Sequence changes in a minibinder against phosphoribosylglycinamide formyltransferase

The target is phosphoribosylglycinamide formyltransferase: MKNLGILLSGRGSNFEAIARNVQAGEIPARIAVVISNLPAAPGLARAREMGFDARFIPSKGKEREAYDREVVAALKECQVDIVCLAGFMRVLSPYFVREFPNRILNIHPALLPAFPGMDAQKQALEYGVKLTGCTVHLVDEGVDRGPIVCQAVVPVLDDDTVESLSARILKEEHRIYAEAIRLLVEDRIRVEGRRVIPDQPGGGVAAGARERTVP

The starting minibinder is: EYPSLGPYDLVEKMTDEVTEKLGISEETTTKILDETLMKVFEQGIETLFLDTFEKELKKVIKRYLKENQ

Here is the predicted structure of the unmutated complex.
């Protein structure tokens, strides 16, 4: 059974969605540890309430790699196989990325490569797109640039605010993040350059190529 | 490295710059940052993080100055 490590800085609504899917058996994995860089993070409190190993590791005043070494040590102590970023407000150092190659997931509330960075929902709304969405991707050394595992398309409605659009996207975030985690836990993908391609554990693939389709 | 400051690093820098100009101690700056983040997270909305943080930061600093001046 694969071990998940969750990193979060705030409320962590994606963490709560992941946890519900683990408890329901939809993600065949264990949440081994939840780590926050902020002591008052509501997601950390929620993790404790749900009975998870929840750790505060302070980041203020530390250089990025020095902090990341502490986090990686905790993740490895808990035998974490897959790292899930759930509203983690720090950019991971190259050191962190190299310790979990193709094993760190992040979710971004846009159809990457469009609208990278902060306030992606605001960017989309102000640009006037009719379709936006969310992206689950592997984390490499580039911000918002790693190989894409899944995406979901979300319509932008004429009367949307940033809040209403963000809520519509968030619903899809919860769904596709669980799907992406399941695919990694079940060894159902492989990475070829920038492309994430279906893979079947144990061989015996049926005839014809298998492709992931994003709705 | 470099254009890659995360949202936490940005709000930490914003807070430090304002409190330094006001002569507020490093210890009090940490309390202001933590309180401001708590207020932002209590709103339950994680979008518009920088705008929300800046709004709440101004309120928290104003209160601290009144209570200590």
């Amino acid at each position: 059974m694969k071990n998940l490590g969750i990193l979060l800085s705030g409320r962590g609504s994606n963490f709560e969605a992941i946890a519900r899917n683990v408890q329901a058996g939809e993600i065949p994995a264990r949440i081994a540890v939840v780590i926050s860089n902020l002591p008052a993070a509501p997601g950390l409190a929620r993790a404790r309430e749900m009975g998870f190993d929840a750790r505060f590791i302070p980041s203020k005043g530390k250089e990025r790699e020095a902090y990341d070494r502490e986090v990686v040590a905790a993740l490895k102590e808990c035998q974490v196989d897959i790292v899930c970023l759930a509203g983690f407000m720090r950019v991971l150092s190259p050191y962190f990325v190299r310790e979990f190659p193709n094993r760190i997931l992040n979710i971004h509330p846009a159809l990457l490569p469009a609208f990278p960075g902060m306030d992606a929902q605001k960017q989309a709304l102000e640009y006037g797109v009719k379709l936006t969405g969310c992206t689950v991707h592997l984390v490499d050394e580039g911000v918002d640039r790693g190989p894409i595992v899944c995406q979901a398309v979300v319509p932008v409605l004429d009367d949307d605010t940033v809040e209403s659009l963000s809520a519509r996207i968030l619903k899809e975030e919860h769904r596709i993040y669980a799907e992406a985690i399941r695919l990694l836990v079940e060894d159902r993908i492989r990475v070829e350059g920038r492309r994430v391609i279906p893979d079947q554990p144990g061989g015996g693939v049926a005839a014809g190529a298998r492709e992931r389709t994003v709705p | 490295e470099y254009p890659s400051l995360g949202p936490y690093d940005l709000v930490e820098k914003m807070t430090d710059e304002v409190t330094e100009k006001l002569g507020i101690s490093e210890e009090t700056t940490t309390k202001i940052l933590d309180e401001t983040l708590m207020k932002v997270f209590e709103q339950g909305i994680e979008t518009l993080f920088l705008d929300t943080f800046e709004k709440e930061l101004k309120k928290v600093i104003k209160r601290y100055l009144k209570e200590n001046q």

All structures are computer models, and every effect on binding is predicted from them rather than measured.

As a result of F41W/T47Y, predicted affinity toward the target is essentially neither gained nor lost. In binder helix 2, Trp41 keeps the phenylalanine's contacts with target Gly10, Pro42 and Met89 but loses Ser9 and Leu38. In the following loop, Tyr47 reaches further than threonine, resting against target Pro109, Gln121 and Ser166 and hydrogen bonding to Glu173. Gains and losses may cancel, and the starting design remains the incumbent.

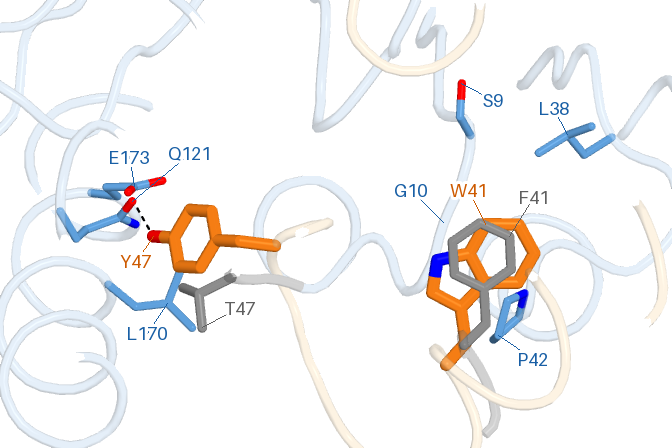
F41W/T47Y near target Leu38, Pro42, Gln121 and Glu173, with old side chains gray, new ones orange and target residues blue. The close-ups each come from a single predicted structure, whose polar contacts are dashed; the description keeps to bonds found in a majority of the models.

D9E/L48S renders the binder more potent at binding the target in the model. In helix 1, Glu9 trades the aspartate's salt bridge with target Arg90 for one with Arg64, plausibly through its longer reach. Loop residue Ser48 gives up the leucine's packing against target Lys122 and Val162 and its backbone hydrogen bond to Asp119. Neither change can be credited alone, and both enter the new incumbent.

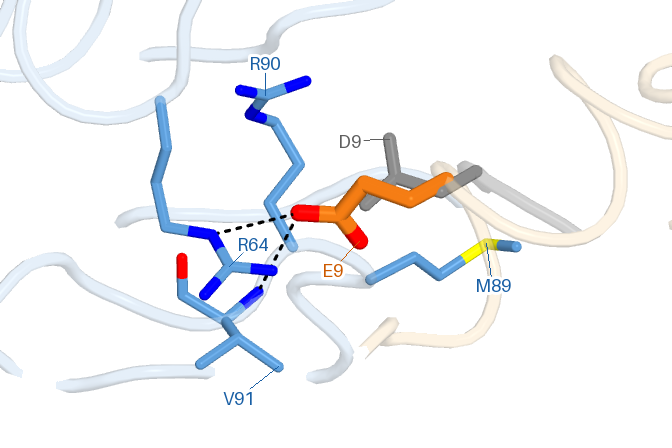
D9E with target Arg64, Met89, Arg90 and Val91.

The P3L/S48L change is predicted to hurt binding. Binder Leu48 recovers its former contacts, while Leu3, replacing a proline that grazes target Val143, finds no stable partner. Binder Leu10 also loses target Met118, and backbone hydrogen bonds to target Arg11 disappear. These losses may outweigh the restored packing, and the mutant is dropped.

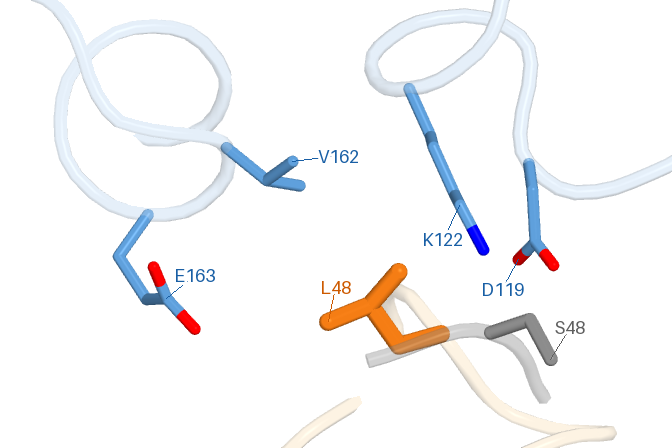
S48L with target Asp119, Lys122, Val162 and Glu163.

Versus the incumbent, Y2M/L37Q is predicted to bind far worse, and the mutant cannot be placed reliably on the target. Binder Tyr2 has no lasting contact to lose, whereas Leu37 in helix 2 lies against target Leu38. A polar amide at this hydrophobic contact is the likelier cause, though it is not tested alone.

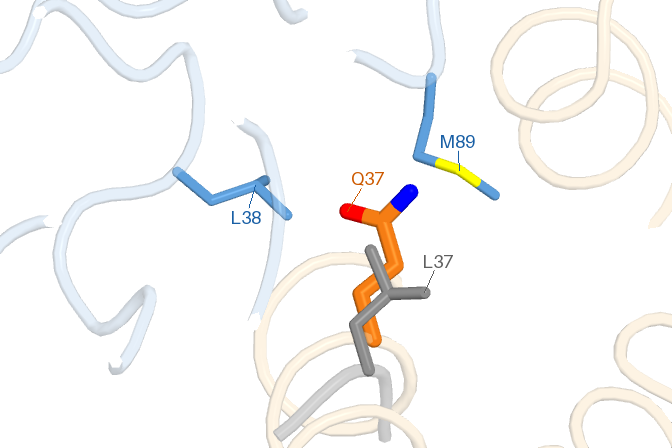
L37Q with target Leu38 and Met89.

As a result of Y8I/D16M, much predicted affinity is lost. In helix 1, Ile8 keeps the backbone hydrogen bond and packing with target Met89 but lacks the tyrosine's reach to Leu38 and Arg90. Binder Met16 cannot form the aspartate's salt bridge with target Lys60, and binder Glu12 loses its own bridge to that lysine. Reduced packing and lost charge pairing probably both contribute.

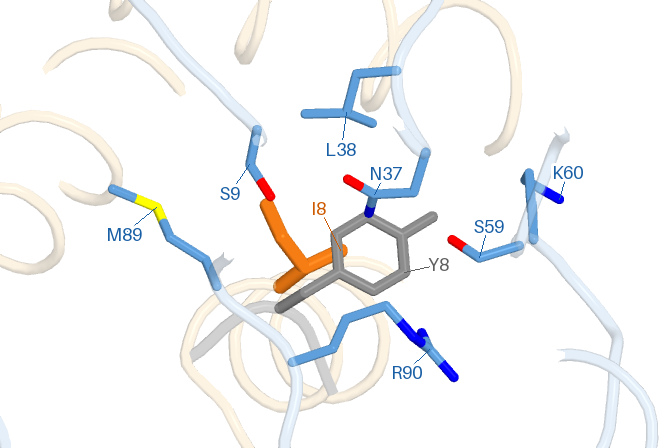
Y8I with target Leu38, Lys60, Met89 and Arg90.

L37D/F49D is expected to render the binder far less potent at binding the target, and no dependable complex emerges. In the incumbent, Leu37 touches target Leu38, and Phe49 in helix 3 covers target Met89 and Met118. Carboxylates are costly to strip of water, which would make them poor partners for these nonpolar side chains.

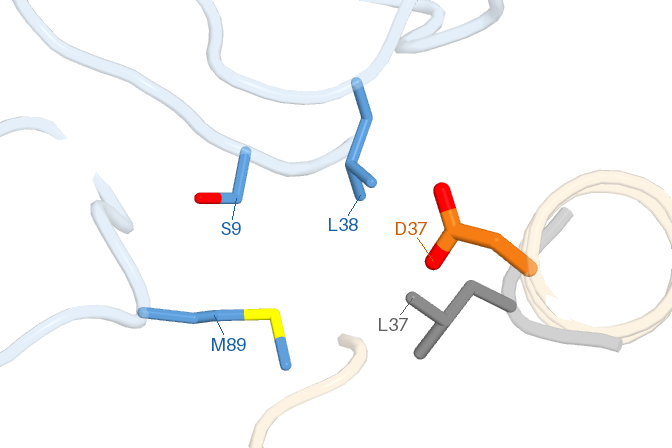
L37D with target Ser9, Leu38 and Met89.

The L5Q/P7Q change helps predicted binding and is carried forward. Whereas Leu5 in the binder's N-terminal loop hardly meets the target, Gln5 lies against target Leu85, Arg90 and Val91 and hydrogen bonds to the backbones of Phe88 and Arg90. In helix 1, Gln7 keeps the contact with target Met118 and adds a backbone hydrogen bond with Met89. Proline has no backbone NH, so its replacement may help the segment pair with the target's main chain, although the two changes are not separated.

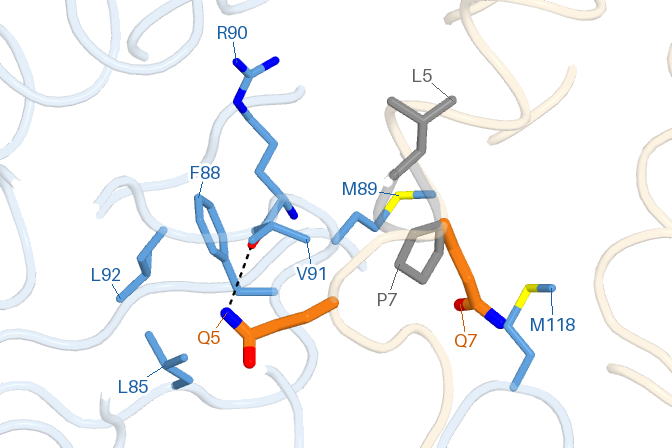
L5Q/P7Q with target Leu85, Phe88, Met89, Arg90, Val91 and Met118.

Versus the new incumbent, E1Q/S4T binds worse in the model. Binder Glu1 hydrogen bonds to target Gly12, Ser13 and Asn14, whereas Gln1 leaves this site and only skims the region around target Asp119. Binder position 4 stays marginal as either serine or threonine. The site may prefer a charged acceptor, and new contacts from binder Tyr2 do not appear to compensate.

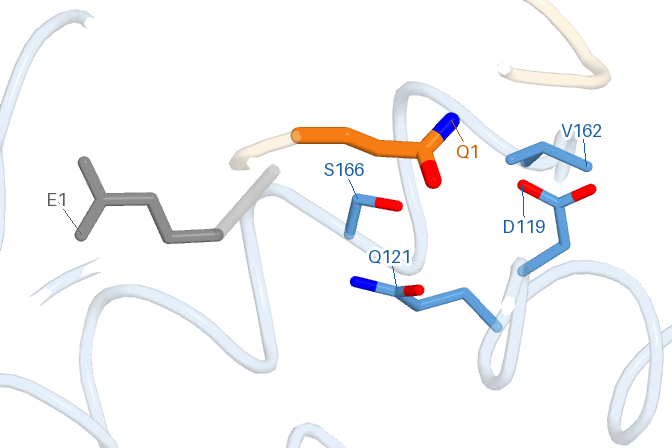
E1Q with target Asp119, Gln121, Val162 and Ser166.

As a result of Y2N/P3L, predicted affinity is gained, and this mutant becomes the incumbent. The changed loop residues offer little explanation: Asn2 hydrogen bonds to target Gln121 as tyrosine does, and Leu3 meets target Gly87 and Met89 as proline does. Nearby adjustments may matter, since binder Gln7 gains packing with target Met89 and binder Glu9 with target Arg90. P3L also appears in an earlier, rejected mutant, so its value may depend on the surrounding sequence.

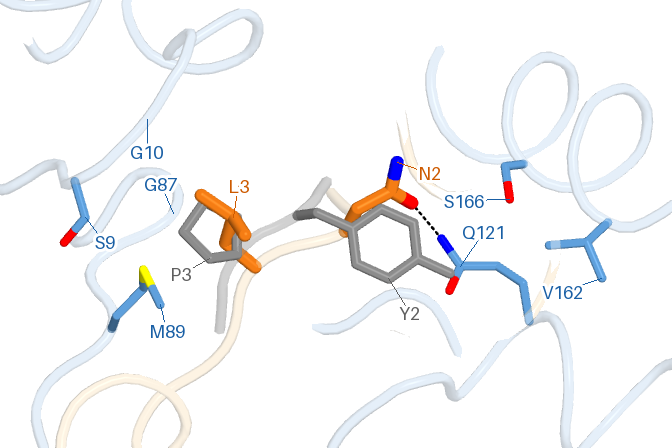
Y2N/P3L with target Gly87, Met89 and Gln121.

E46D/F49V is predicted to render the binder far less potent, leaving its position on the target uncertain. Binder loop residue Glu46 sits near target Glu163, and aspartate retains that like charge. Valine is hydrophobic but probably too short to replace binder Phe49 against target Met89. This reading agrees with the F49D mutant, though neither isolates position 49.

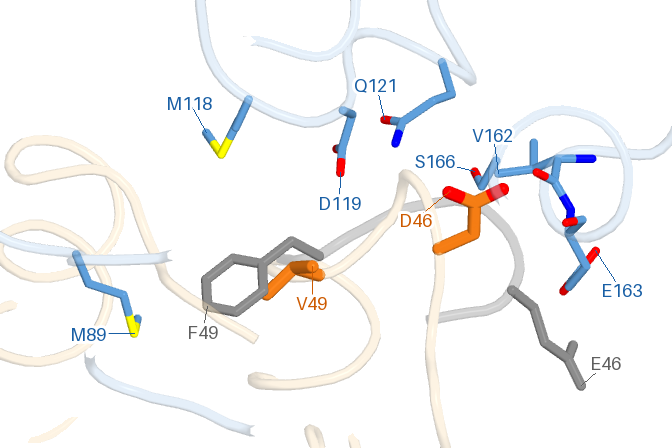
E46D/F49V with target Met89, Met118, Asp119 and Glu163.

The L3R/V11N change greatly hurts modelled binding, and no reliable arrangement is found. Binder Leu3 rests on target Gly87 and Met89, an uncharged surface that may tolerate arginine poorly. Val11 in helix 1 only brushes target Met89, so any harm from asparagine may come through the binder's own fold.

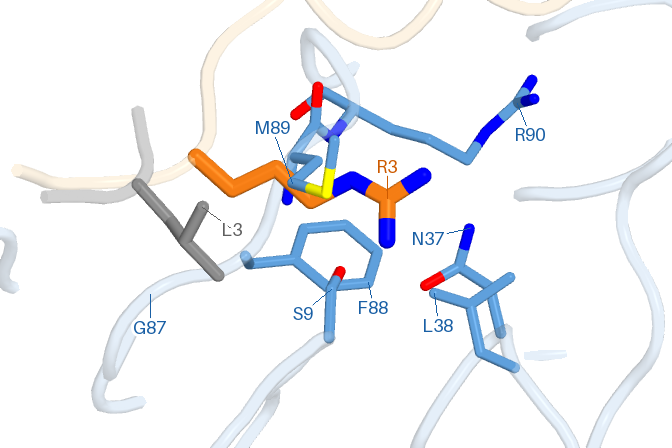
L3R with target Gly87, Phe88, Met89 and Arg90.

Versus the incumbent, Q5V/Y8F is computed to bind far worse. Binder Val5 retains only target Val91, losing the glutamine's other packing and its hydrogen bonds to Phe88 and Arg90. Binder Phe8 preserves the tyrosine's contacts and adds target Lys60. The contacts therefore point to position 5, without excluding a role for the missing hydroxyl.

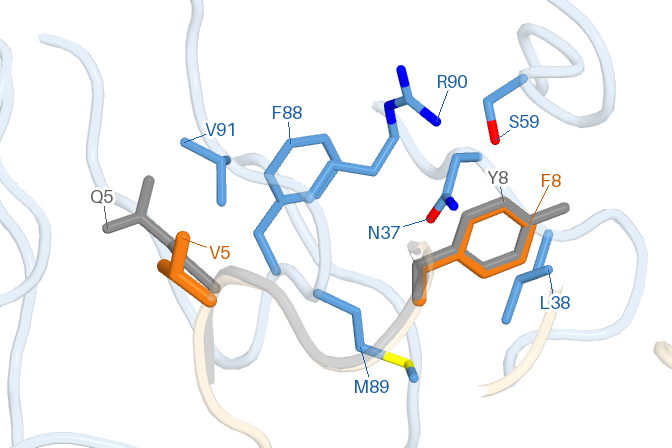
Q5V/Y8F with target Leu38, Phe88, Met89, Arg90 and Val91.

As a result of Y8L/E9W, predicted affinity falls sharply, and the complex is not modelled with confidence. Leucine removes the helix 1 ring that spans target Leu38, Met89 and Arg90. Tryptophan puts a bulky neutral group where binder Glu9 pairs with target Arg64. Either change could account for the loss.

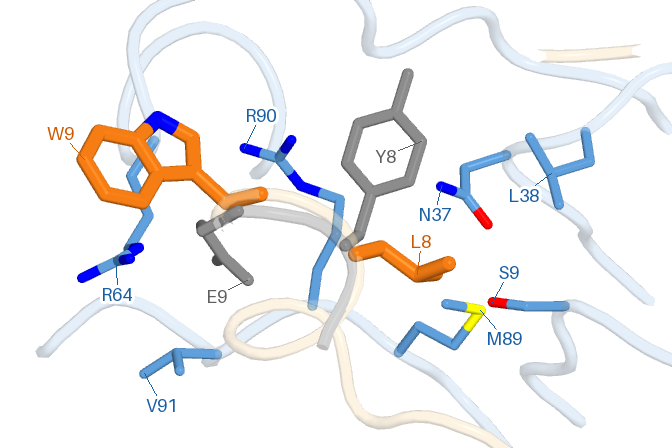
Y8L/E9W with target Leu38, Arg64, Met89 and Arg90.

E1M/T30E renders the binder far less potent in the prediction, with no well-defined bound position. Methionine lacks the polar end of binder Glu1, which now hydrogen bonds to target Asn14. Thr30 in helix 2 touches target Lys60, where glutamate might seem suitable, so the terminal change is more suspect, but the cause is unresolved.

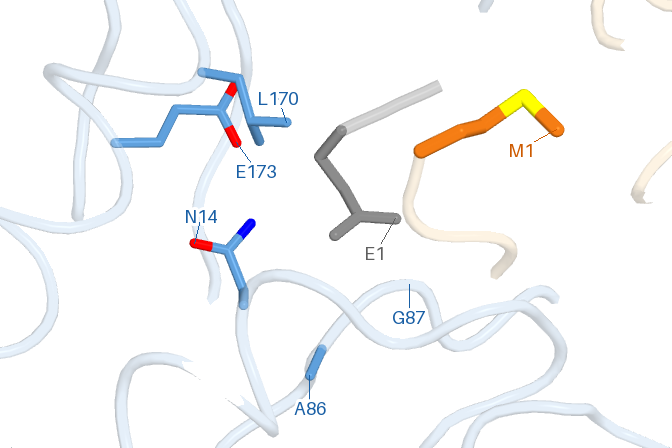
E1M with target Asn14, Gly87 and Glu173.

The L3H/Q5Y change is expected to hurt binding. Binder His3 leaves the leucine's site at target Gly87 and Met89 for Ile107, Pro109 and Glu173. Binder Tyr5 adds contacts with target Leu92 and Val143, including a hydrogen bond to the Leu92 backbone, but lacks the glutamine's bonds to Phe88 and Arg90. Broader contact apparently does not make up for the loop's former arrangement.

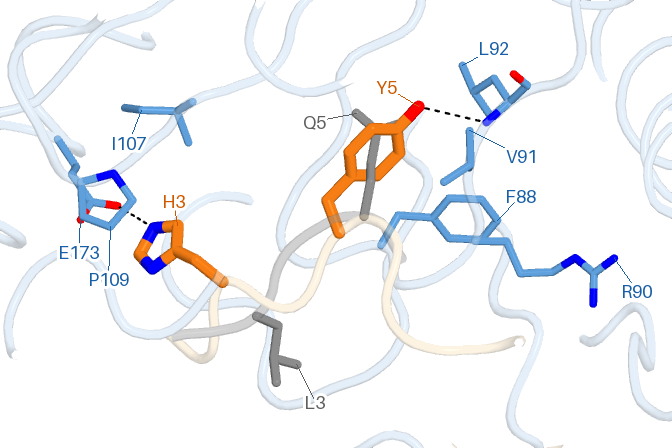
L3H/Q5Y with target Phe88, Arg90, Leu92, Ile107, Pro109 and Glu173.

Versus the incumbent, L33V/I45A is predicted to bind far worse and yields no trustworthy complex. Leu33 in helix 2 touches target Lys60, and binder loop residue Ile45 scarcely reaches target Glu163. Such modest contacts do not readily explain the loss; the smaller side chains may instead weaken the binder's internal packing.

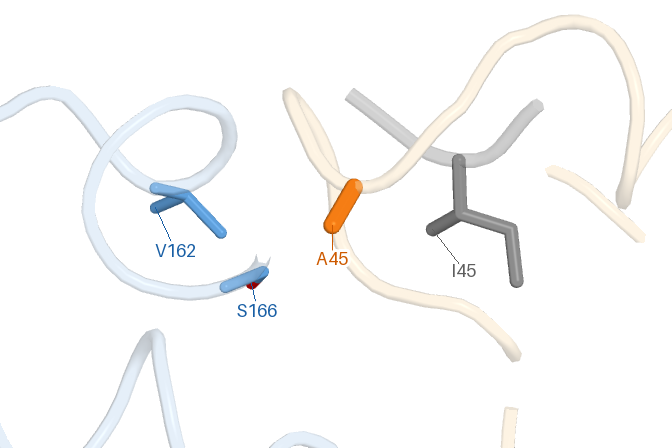
I45A with target Val162 and Ser166.

As a result of M38Y/F41S, a large amount of computed affinity is lost. In helix 2, Tyr38 settles against target Ala40, which methionine only grazes. Binder Ser41, however, meets only target Pro42, whereas phenylalanine covers Ser9, Gly10, Leu38 and Met89. Given the roughly neutral mutant containing F41W, position 41 seems to need a large nonpolar side chain.

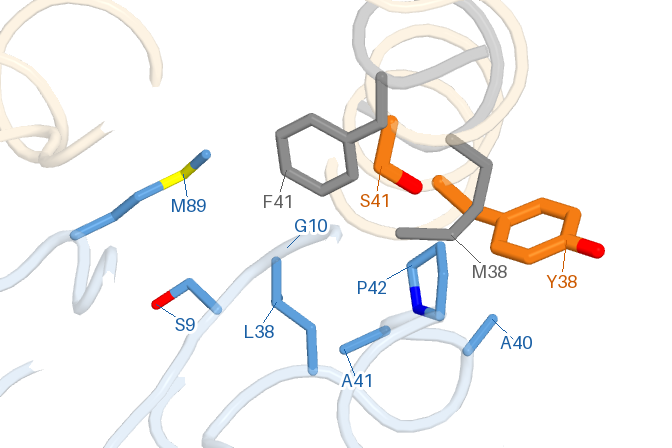
M38Y/F41S with target Leu38, Ala40, Pro42 and Met89.

Y8Q/E12Q is predicted to render the binder far less potent, and its placement becomes unreliable. Within helix 1, Gln8 removes the aromatic surface facing target Leu38, Met89 and Arg90, while Gln12 removes the charge that pairs with target Lys60. Both losses plausibly matter, as with Y8I/D16M.

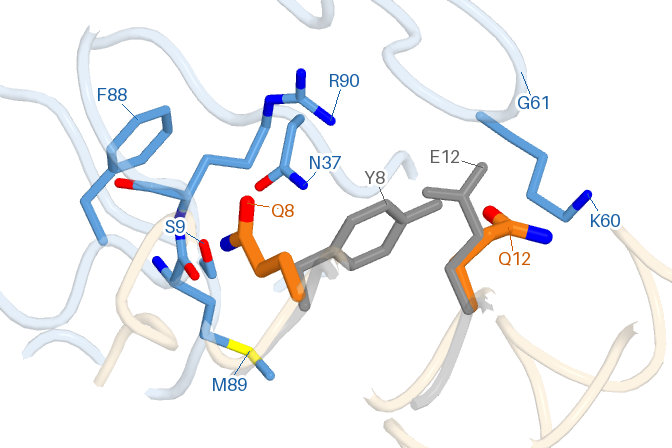
Y8Q/E12Q with target Lys60, Gly61, Met89 and Arg90.

The best design overall carries Y2N/P3L/L5Q/P7Q/D9E/L48S, has a confidently modelled interface and is predicted to bind far better than the starting design.

Its sequence is: ENLSQGQYELVEKMTDEVTEKLGISEETTTKILDETLMKVFEQGIETSFLDTFEKELKKVIKRYLKENQ

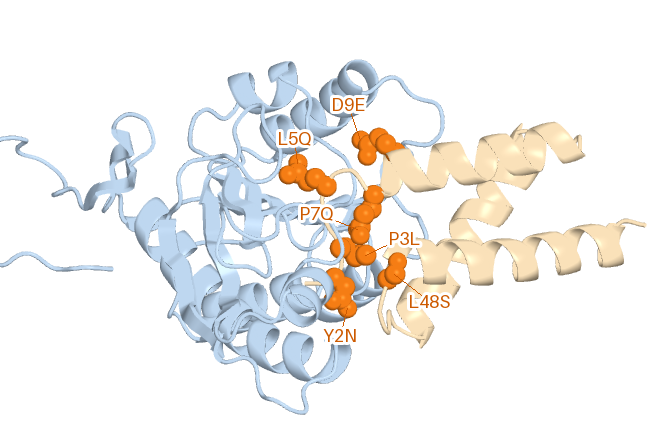
The final complex, with the target pale blue, the binder pale orange and side chains that differ from the start as orange spheres.

The predictions favor a binder that pairs its backbone with target Phe88 and Met89 through positions 5 to 8, with glutamine at 5 and 7. Around target Leu38 and Met89, they favor large nonpolar surfaces, supplied by binder Leu3, Tyr8, Leu37, Phe41 and Phe49. Acidic side chains suit binder position 9, facing target Arg64, and positions 12 and 16, facing target Lys60. Binder Glu1 and Asn2 add hydrogen bonds, and a small serine suffices at 48.

The predictions disfavor polar or shortened side chains at the hydrophobic contacts, neutral replacements for the interacting acids, valine or tyrosine at binder position 5, and trimming binder Leu33 and Ile45 together. Because every mutant carries two changes, these preferences for individual positions remain inferences.